# Editing a minibinder against UPF0102 protein SAMN05216518_1239

The target is UPF0102 protein SAMN05216518_1239 from Bacteroidota, possibly a single domain of it.

Target sequence: MAEHNRIGNEGEDAAVDYLVRLGYDILHRNWRFGHYELDIVAYDPDDKKVAVIEVKTRSTIDFGNPEDAVTEGKIRRIVSATDAYINEYDVDEDVRFDVMSVVKSSDSGWKICHIKDAFFPPLWE

Starting minibinder: MSSEDEFVLVKIRITVEDGKNEYEVQHPIPFILRGEVKKLAEKIMEFYKEKFGDNVEQEVKVN

Backbone model:
């Protein structure tokens, strides 16, 4: 069975549920524009920022693993996609880049690690 | 590669629904702000306690 797509979708659903519980407003999921892809774009009302959130579904439970970091190439792609997103929707809010690691811990349970401000655009700060 | 990427990490662990879901939120604080970490960590902890009550634990770690 090709259940890999189902597990990935369930992990993103768990990430969205966590964000909604924290009061985030989910603006887009799986946003695509040409070659650009963004996993979750959400508004954080407590920080008053748009969070662009990369979701990594992991088979391991080690939340502290440095290999969970987003590569420089992926960062560049996310930043470029975010520029397109800002232009498409006239985003005026400040933008933050987060990473979420999601691991299924049981049939109905999840372990989620949310790293706020996981990286910054290289030329804009 | 560079030690200039060092930061102080405030971790908040949240257990919900009798341990069904576990959430860990990591707040990196640039190392240059290490003198403010205690105050910042207290504010971060207050925020999560408001959202989740006593199911919240905090850890401060230098990376």
């Amino acid at each position: 069975m090709a259940e890999h797509n189902r597990i990935g979708n369930e992990g993103e659903d768990a990430a969205v549920d966590y964000l909604v519980r924290l009061g985030y407003d989910i603006l887009h999921r799986n946003w695509r524009f040409g070659h650009y892809e963004l996993d979750i774009v959400a508004y954080d009302p407590d920080d008053k920022k748009v969070a662009v959130i990369e979701v990594k579904t992991r088979s391991t439970i080690d939340f502290g693993n440095p290999e969970d970091a987003v590569t420089e190439g992926k960062i560049r792609r996310i930043v470029s996609a975010t520029d397109a997103y800002i232009n498409e929707y006239d985003v005026d809010e400040d933008v933050r880049f987060d990473v979420m690691s999601v691991v299924k811990s049981s049939d109905s349970g999840w372990k989620i690690c949310h790293i706020k401000d996981a990286f910054f655009p290289p030329l804009w700060e | 590669m560079s030690s200039e990427d060092e930061f102080v990490l405030v971790k908040i662990r949240i257990t919900v629904e009798d341990g069904k879901n576990e959430y860990e939120v990591q707040h990196p604080i640039p190392f240059i702000l290490r003198g403010e970490v205690k105050k910042l960590a207290e504010k971060i902890m207050e925020f999560y306690k408001e959202k989740f009550g006593d199911n919240v634990e905090q850890e401060v770690k230098v990376n």

All structures and binding outcomes here come from computed models of the complex, not from measurements.

## The binder's helix and target L22

Round 1 changes Y to F at position 48, and the modelled interface deteriorates relative to the baseline, which is the starting design. Either ring packs from the binder's helix against target L22. Binder F47 now also reaches that leucine, while binder V25 loses its contact with target Y18. The edit removes only a hydroxyl, so that group may help set the helix's position. Y48 stays.

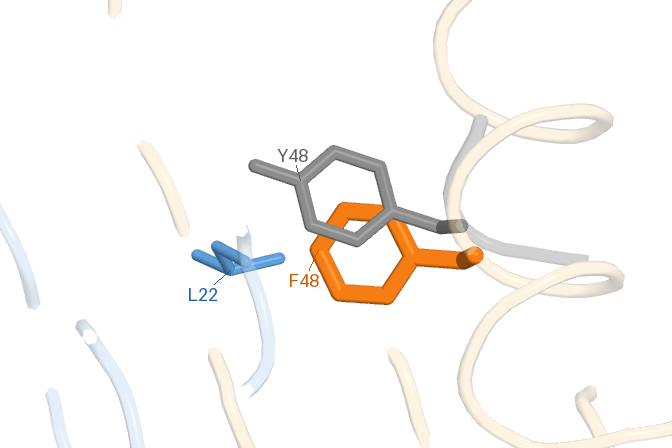
Y to F at position 48 beside target L22, with the old binder laid onto the new pose, the old side chain in gray, the new one in orange and the target in blue. Dashes in these pictures mark polar contacts in a single prediction; a bond that most other predictions lack is treated as absent in the text.

Round 2 changes F to I at position 52, and the modelled interface deteriorates sharply. In the baseline, F52 is another helix residue resting on target L22, but the variant cannot be placed confidently on the target. Isoleucine is shorter and branches near the backbone, so it probably cannot cover the leucine as a flat ring does. F52 is kept.

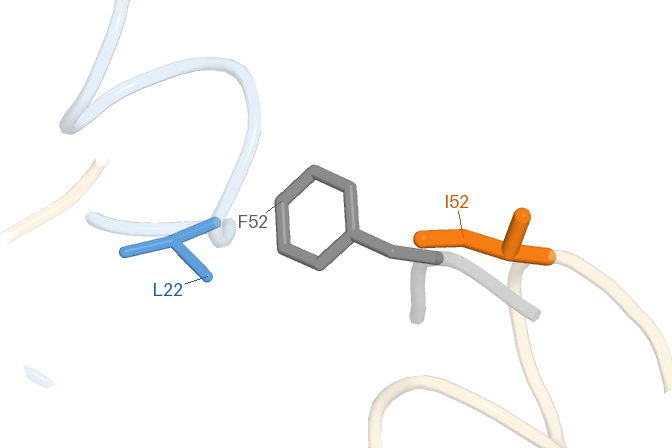
I in place of F at position 52 near target L22, with the variant laid onto the earlier pose.

## The binder's second strand

Round 3 combines E to D at position 24, V to I at position 25 and F to Q at position 47. The modelled interface deteriorates, and the binding arrangement becomes uncertain. In the baseline, binder E24 forms backbone hydrogen bonds with target I112 and H114, pairing strand with strand. Binder V25 packs on target Y18 and K116, and binder F47 lies against target D46. Aspartate's poor fit to strands could matter, as could the altered packing, but the effects cannot be separated. All three edits are dropped.

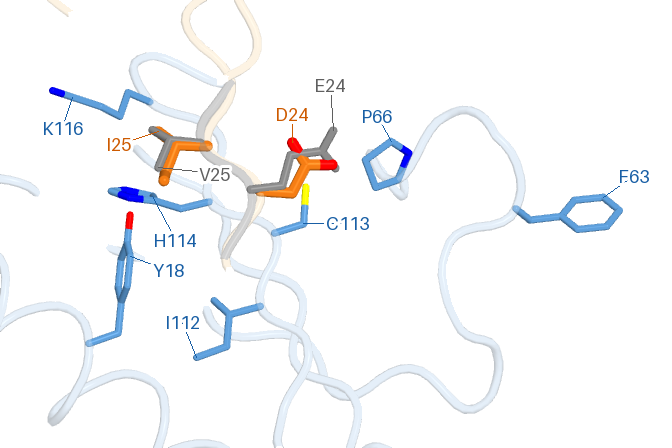
E to D at position 24 and V to I at position 25, with target Y18, F63, I112, C113, H114 and K116.

Round 4 tests E to I at position 24 alone. A large deterioration of the modelled interface follows, with no reliable placement of the binder. Isoleucine suits strands and could in principle make the same backbone bonds to target I112 and H114, so those bonds do not explain the loss. Glutamate's charge or flexibility may matter, and it is retained.

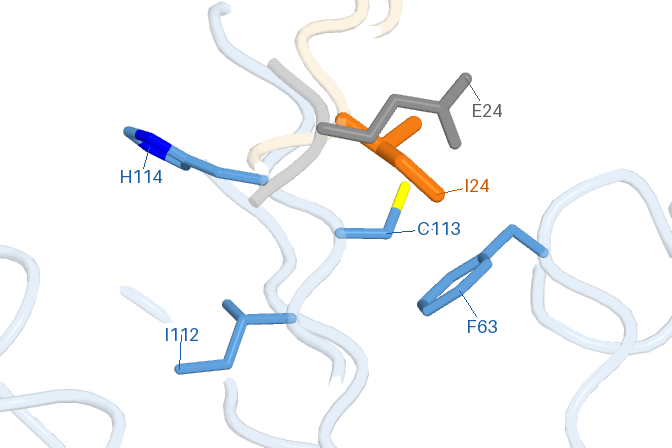
E to I at position 24, laid onto the earlier pose near target F63, I112, C113 and H114.

Round 5 brings together N to W at position 21, E to I at position 24 and Q to V at position 26. The modelled interface deteriorates greatly, and the pose is doubtful. In the baseline, binder N21 hydrogen-bonds to the backbone of target W110. Binder Q26 pairs with the backbones of target H114 and K116 and packs on C113 and I115. Isoleucine at 24 causes a large loss by itself, so this round says little about the other two edits. None is kept.

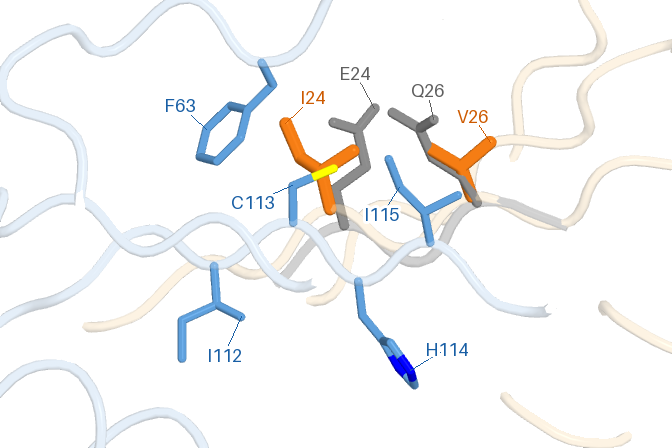
Q to V at position 26 and E to I at position 24, laid onto the earlier pose beside target F63, I112, C113, H114 and I115.

In round 6, E to Y at position 24 makes the modelled interface deteriorate severely. The pairing with target I112 and H114 can no longer be modelled with confidence. Both a branched and an aromatic side chain have now fared badly here, which suggests that the site prefers something slender and polar. E24 remains.

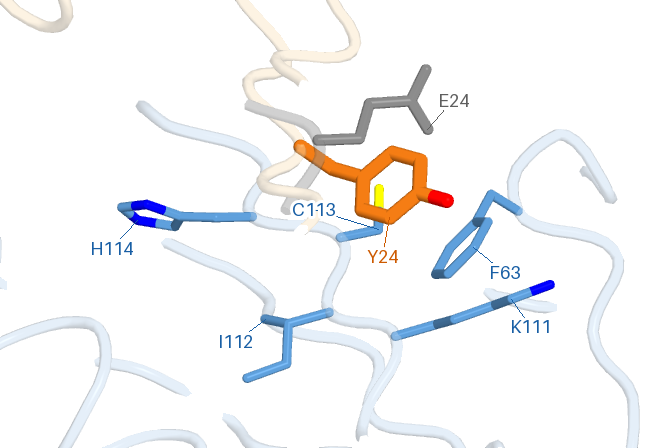
E to Y at position 24, laid onto the earlier pose among target F63, K111, I112, C113 and H114.

Round 7 changes E to Q at position 24, Y to M at position 48 and F to W at position 52. Again the modelled interface deteriorates sharply, leaving no dependable pose. Glutamine keeps the shape of binder E24 without its charge, while the other edits reshape the helix surface that covers target L22. Since strand and helix change together, the result does not establish that the charge is needed. The baseline stands.

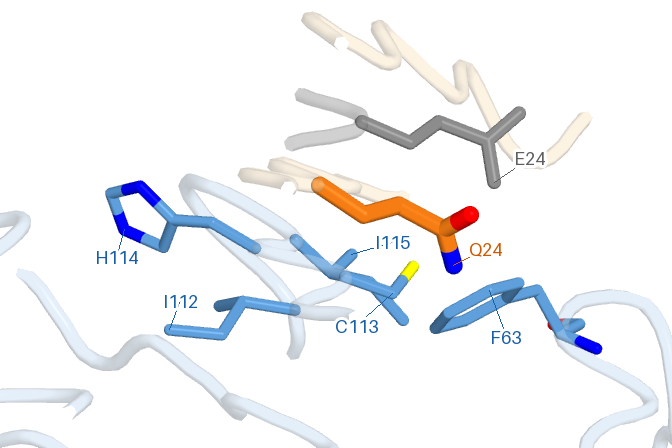
E to Q at position 24, laid onto the earlier pose with target F63, I112, C113, H114 and I115.

Round 8 changes P to Y at position 28, and the modelled interface is essentially unchanged. The proline at the end of the binder's strand packs on target K116, whereas the tyrosine only grazes target I115 and K116. This position seems to tolerate a larger ring without profiting from it, so P28 stays.

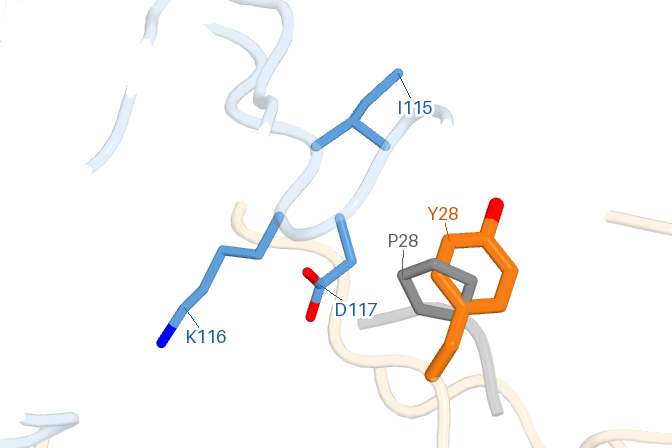
P to Y at position 28 beside target I115, K116 and D117.

With E to A at position 22 in round 9, the modelled interface deteriorates greatly. In the baseline, binder E22 pairs with the backbones of target W110 and I112 and packs on target K111. The variant finds no convincing position. Alanine lacks both the length to lie along the lysine and a charge to complement it, and it favors helices over strands. Any of these could contribute, and E22 is kept.

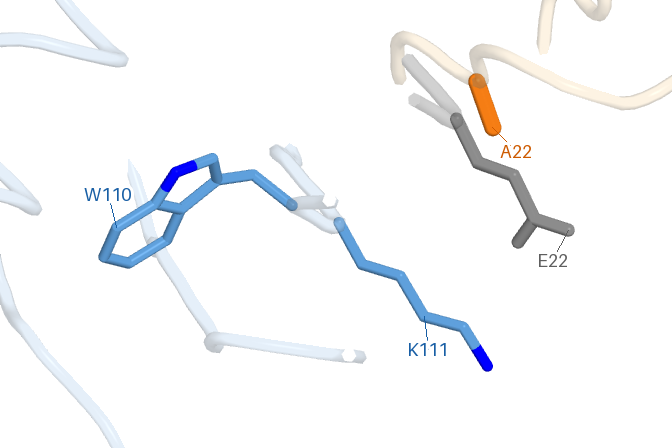
E to A at position 22, laid onto the earlier pose next to target W110 and K111.

## The binder's N-terminal region and the flanks of the paired strand

Round 10 changes M to N at position 1, and the modelled interface improves. Neither residue makes steady contact with the target, so the contacts do not explain the gain. N1 becomes part of the baseline.

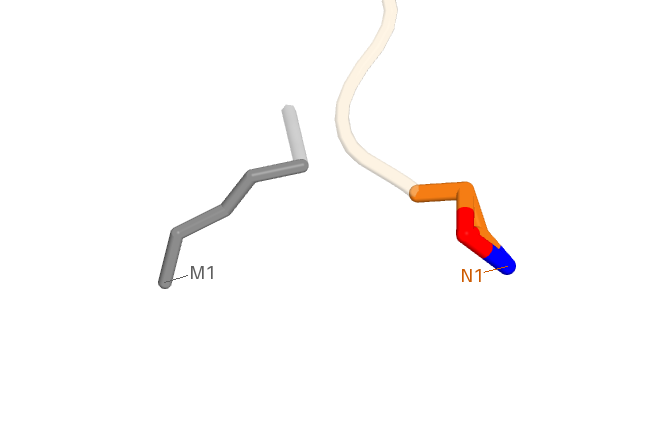
M to N at position 1, with the old binder laid onto the new pose and no target residue close enough to draw.

Round 11 combines K to G at position 20, Q to E at position 26 and H to N at position 27. Together they make the modelled interface deteriorate. In the baseline, binder K20 has a backbone hydrogen bond with target W110, but glycine only brushes target S105, G109 and W110. Binder E26 keeps the backbone pairing with target H114 and K116 but loses the packing on I115. Binder N27 hydrogen-bonds to target K116, where histidine packed against it.

Elsewhere, binder D18 gains a salt bridge to target R21, and binder K51 leaves target L22. The new polar contacts apparently do not repay the lost packing and backbone bond, though no single edit can be blamed. All are discarded.

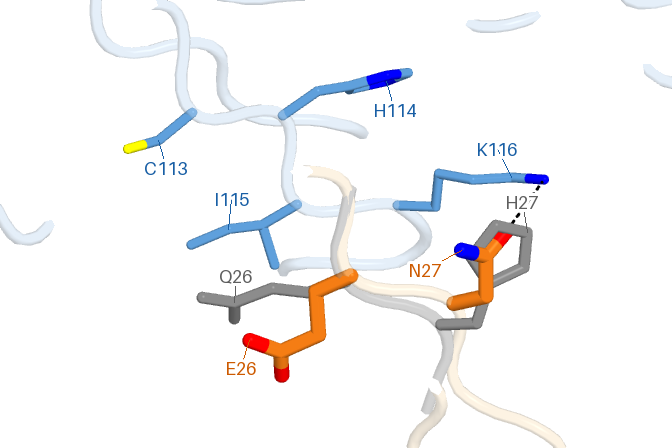
Q to E at position 26 and H to N at position 27, alongside target C113, H114, I115 and K116.

In round 12, the edit is L to P at position 9, and the modelled interface deteriorates. This position in the binder's first strand has no steady target contact before or after. Binder K20 loses its backbone bond to target W110, while binder F7, D18 and F47 gain contacts with target F120, R21 and L22, respectively. Proline lacks a backbone NH and may distort the binder's own sheet, a cost that extra contacts need not offset. L9 is retained.

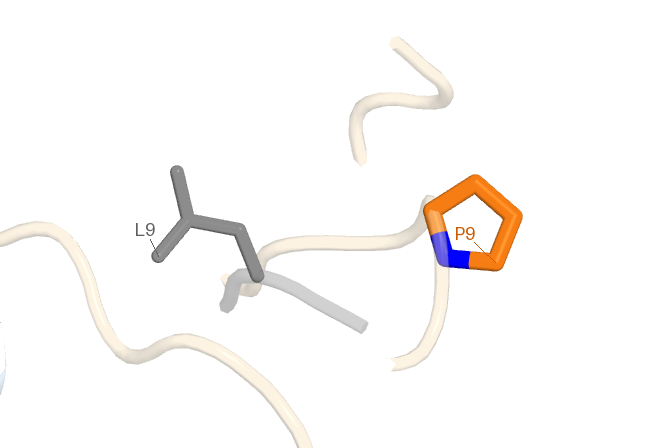
L to P at position 9, with the old binder laid onto the new pose and no target residue within drawing range.

## The binder's loops and sheet

Round 13 changes P to R at position 30, and the modelled interface improves. Neither residue holds a steady target contact from this loop, which follows the paired strand. However, binder P28 now packs on target D117, binder F47 meets target L22, and the backbone of binder K51 hydrogen-bonds to target R21. The bond between binder K20 and target W110 is lost. Removing a rigid proline may let the binder settle differently. R30 is carried forward.

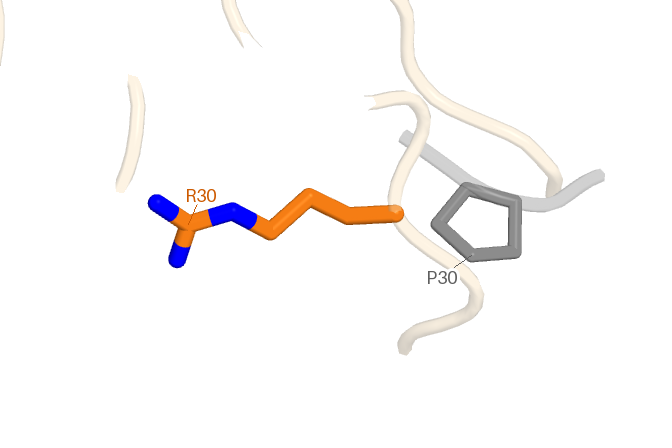
P to R at position 30, with no target residue near enough to show.

Round 14 changes S to P at position 2, F to Y at position 7 and K to L at position 11. The modelled interface improves, although none of these positions touches the target steadily before or after. Binder R30 now hydrogen-bonds to the backbone of target D117 and packs on target F120. Meanwhile, binder E22 loses its packing on target K111, and binder F47 leaves target L22. The benefit appears indirect and cannot be assigned to one edit. All three join the baseline.

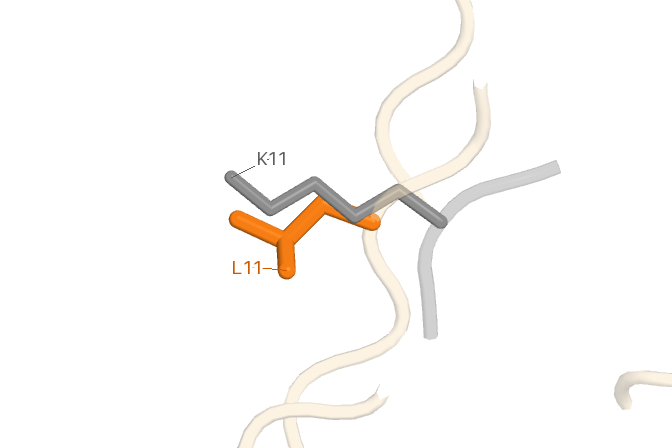
K to L at position 11, with no target residue close enough to appear.

Round 15 tries L to K at position 11, R to K at position 30 and M to Y at position 45. This time the modelled interface deteriorates. Binder positions 11 and 45 remain without steady target contacts. Lysine at 30 keeps the charge but loses the bond to target D117 and only skims F120, while binder K20 stops packing on target S108. Arginine's flat guanidinium group plausibly suits a backbone carbonyl and an aromatic ring better, but the other edits may share the blame. The baseline is unchanged.

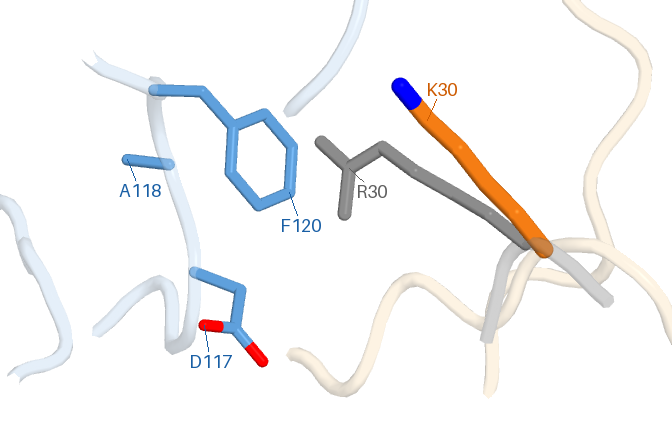
R to K at position 30 beside target D117, A118 and F120.

Round 16 changes N to M at position 21, and the modelled interface deteriorates drastically, with no trustworthy pose. Binder N21 hydrogen-bonds to the backbone of target W110 at the start of the paired strand. Methionine has no amide for such a bond, which may loosen this end of the pairing. N21 stays.

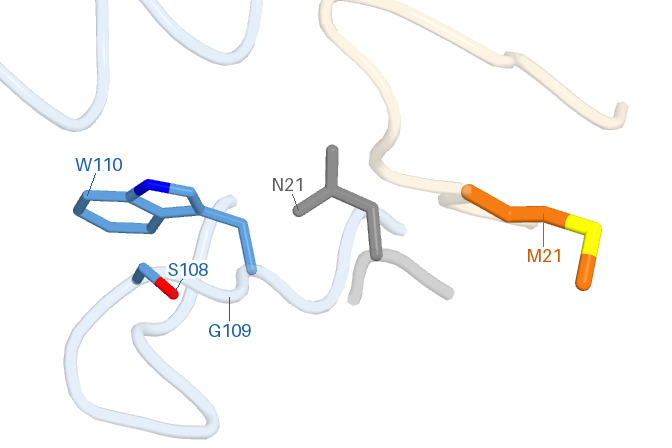
N to M at position 21, laid onto the earlier pose by target S108, G109 and W110.

## The whole interface

The best design comes from round 14. It carries N1, P2, Y7, L11 and R30, and its confidently modelled interface is greatly improved over the start. Of these residues, only R30 steadily touches the target.

Final sequence: NPSEDEYVLVLIRITVEDGKNEYEVQHPIRFILRGEVKKLAEKIMEFYKEKFGDNVEQEVKVN

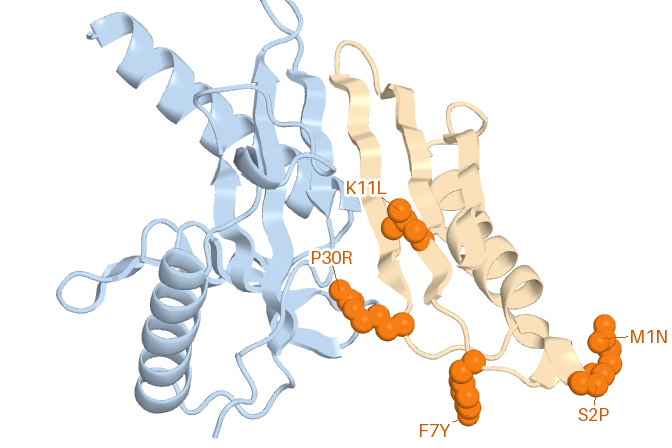
The final complex, with the target in pale blue, the binder in pale orange and the side chains that differ from the start as orange spheres.

The predictions favor a binder strand that pairs with the target's backbone from W110 to K116. They prefer a small hydrogen-bonding amide at binder position 21 and glutamates at 22 and 24. Binder Y23 and V25 supply hydrophobic packing on target Y18, Q26 lies on target I115, and H27 and P28 rest on target K116.

Beside the strand, the models favor aromatic cover for target L22, with tyrosine at binder position 48 and phenylalanine at 52. Binder D18 offers an acid to target R21, and arginine at binder position 30 reaches target D117 and F120.

The predictions argue against methionine at binder position 21, alanine at 22, bulky hydrophobic residues at 24, isoleucine at 52 and proline within the first strand. They favor preserving the paired strand and the helix's aromatic residues while exploring the terminus, loops and other positions outside that core.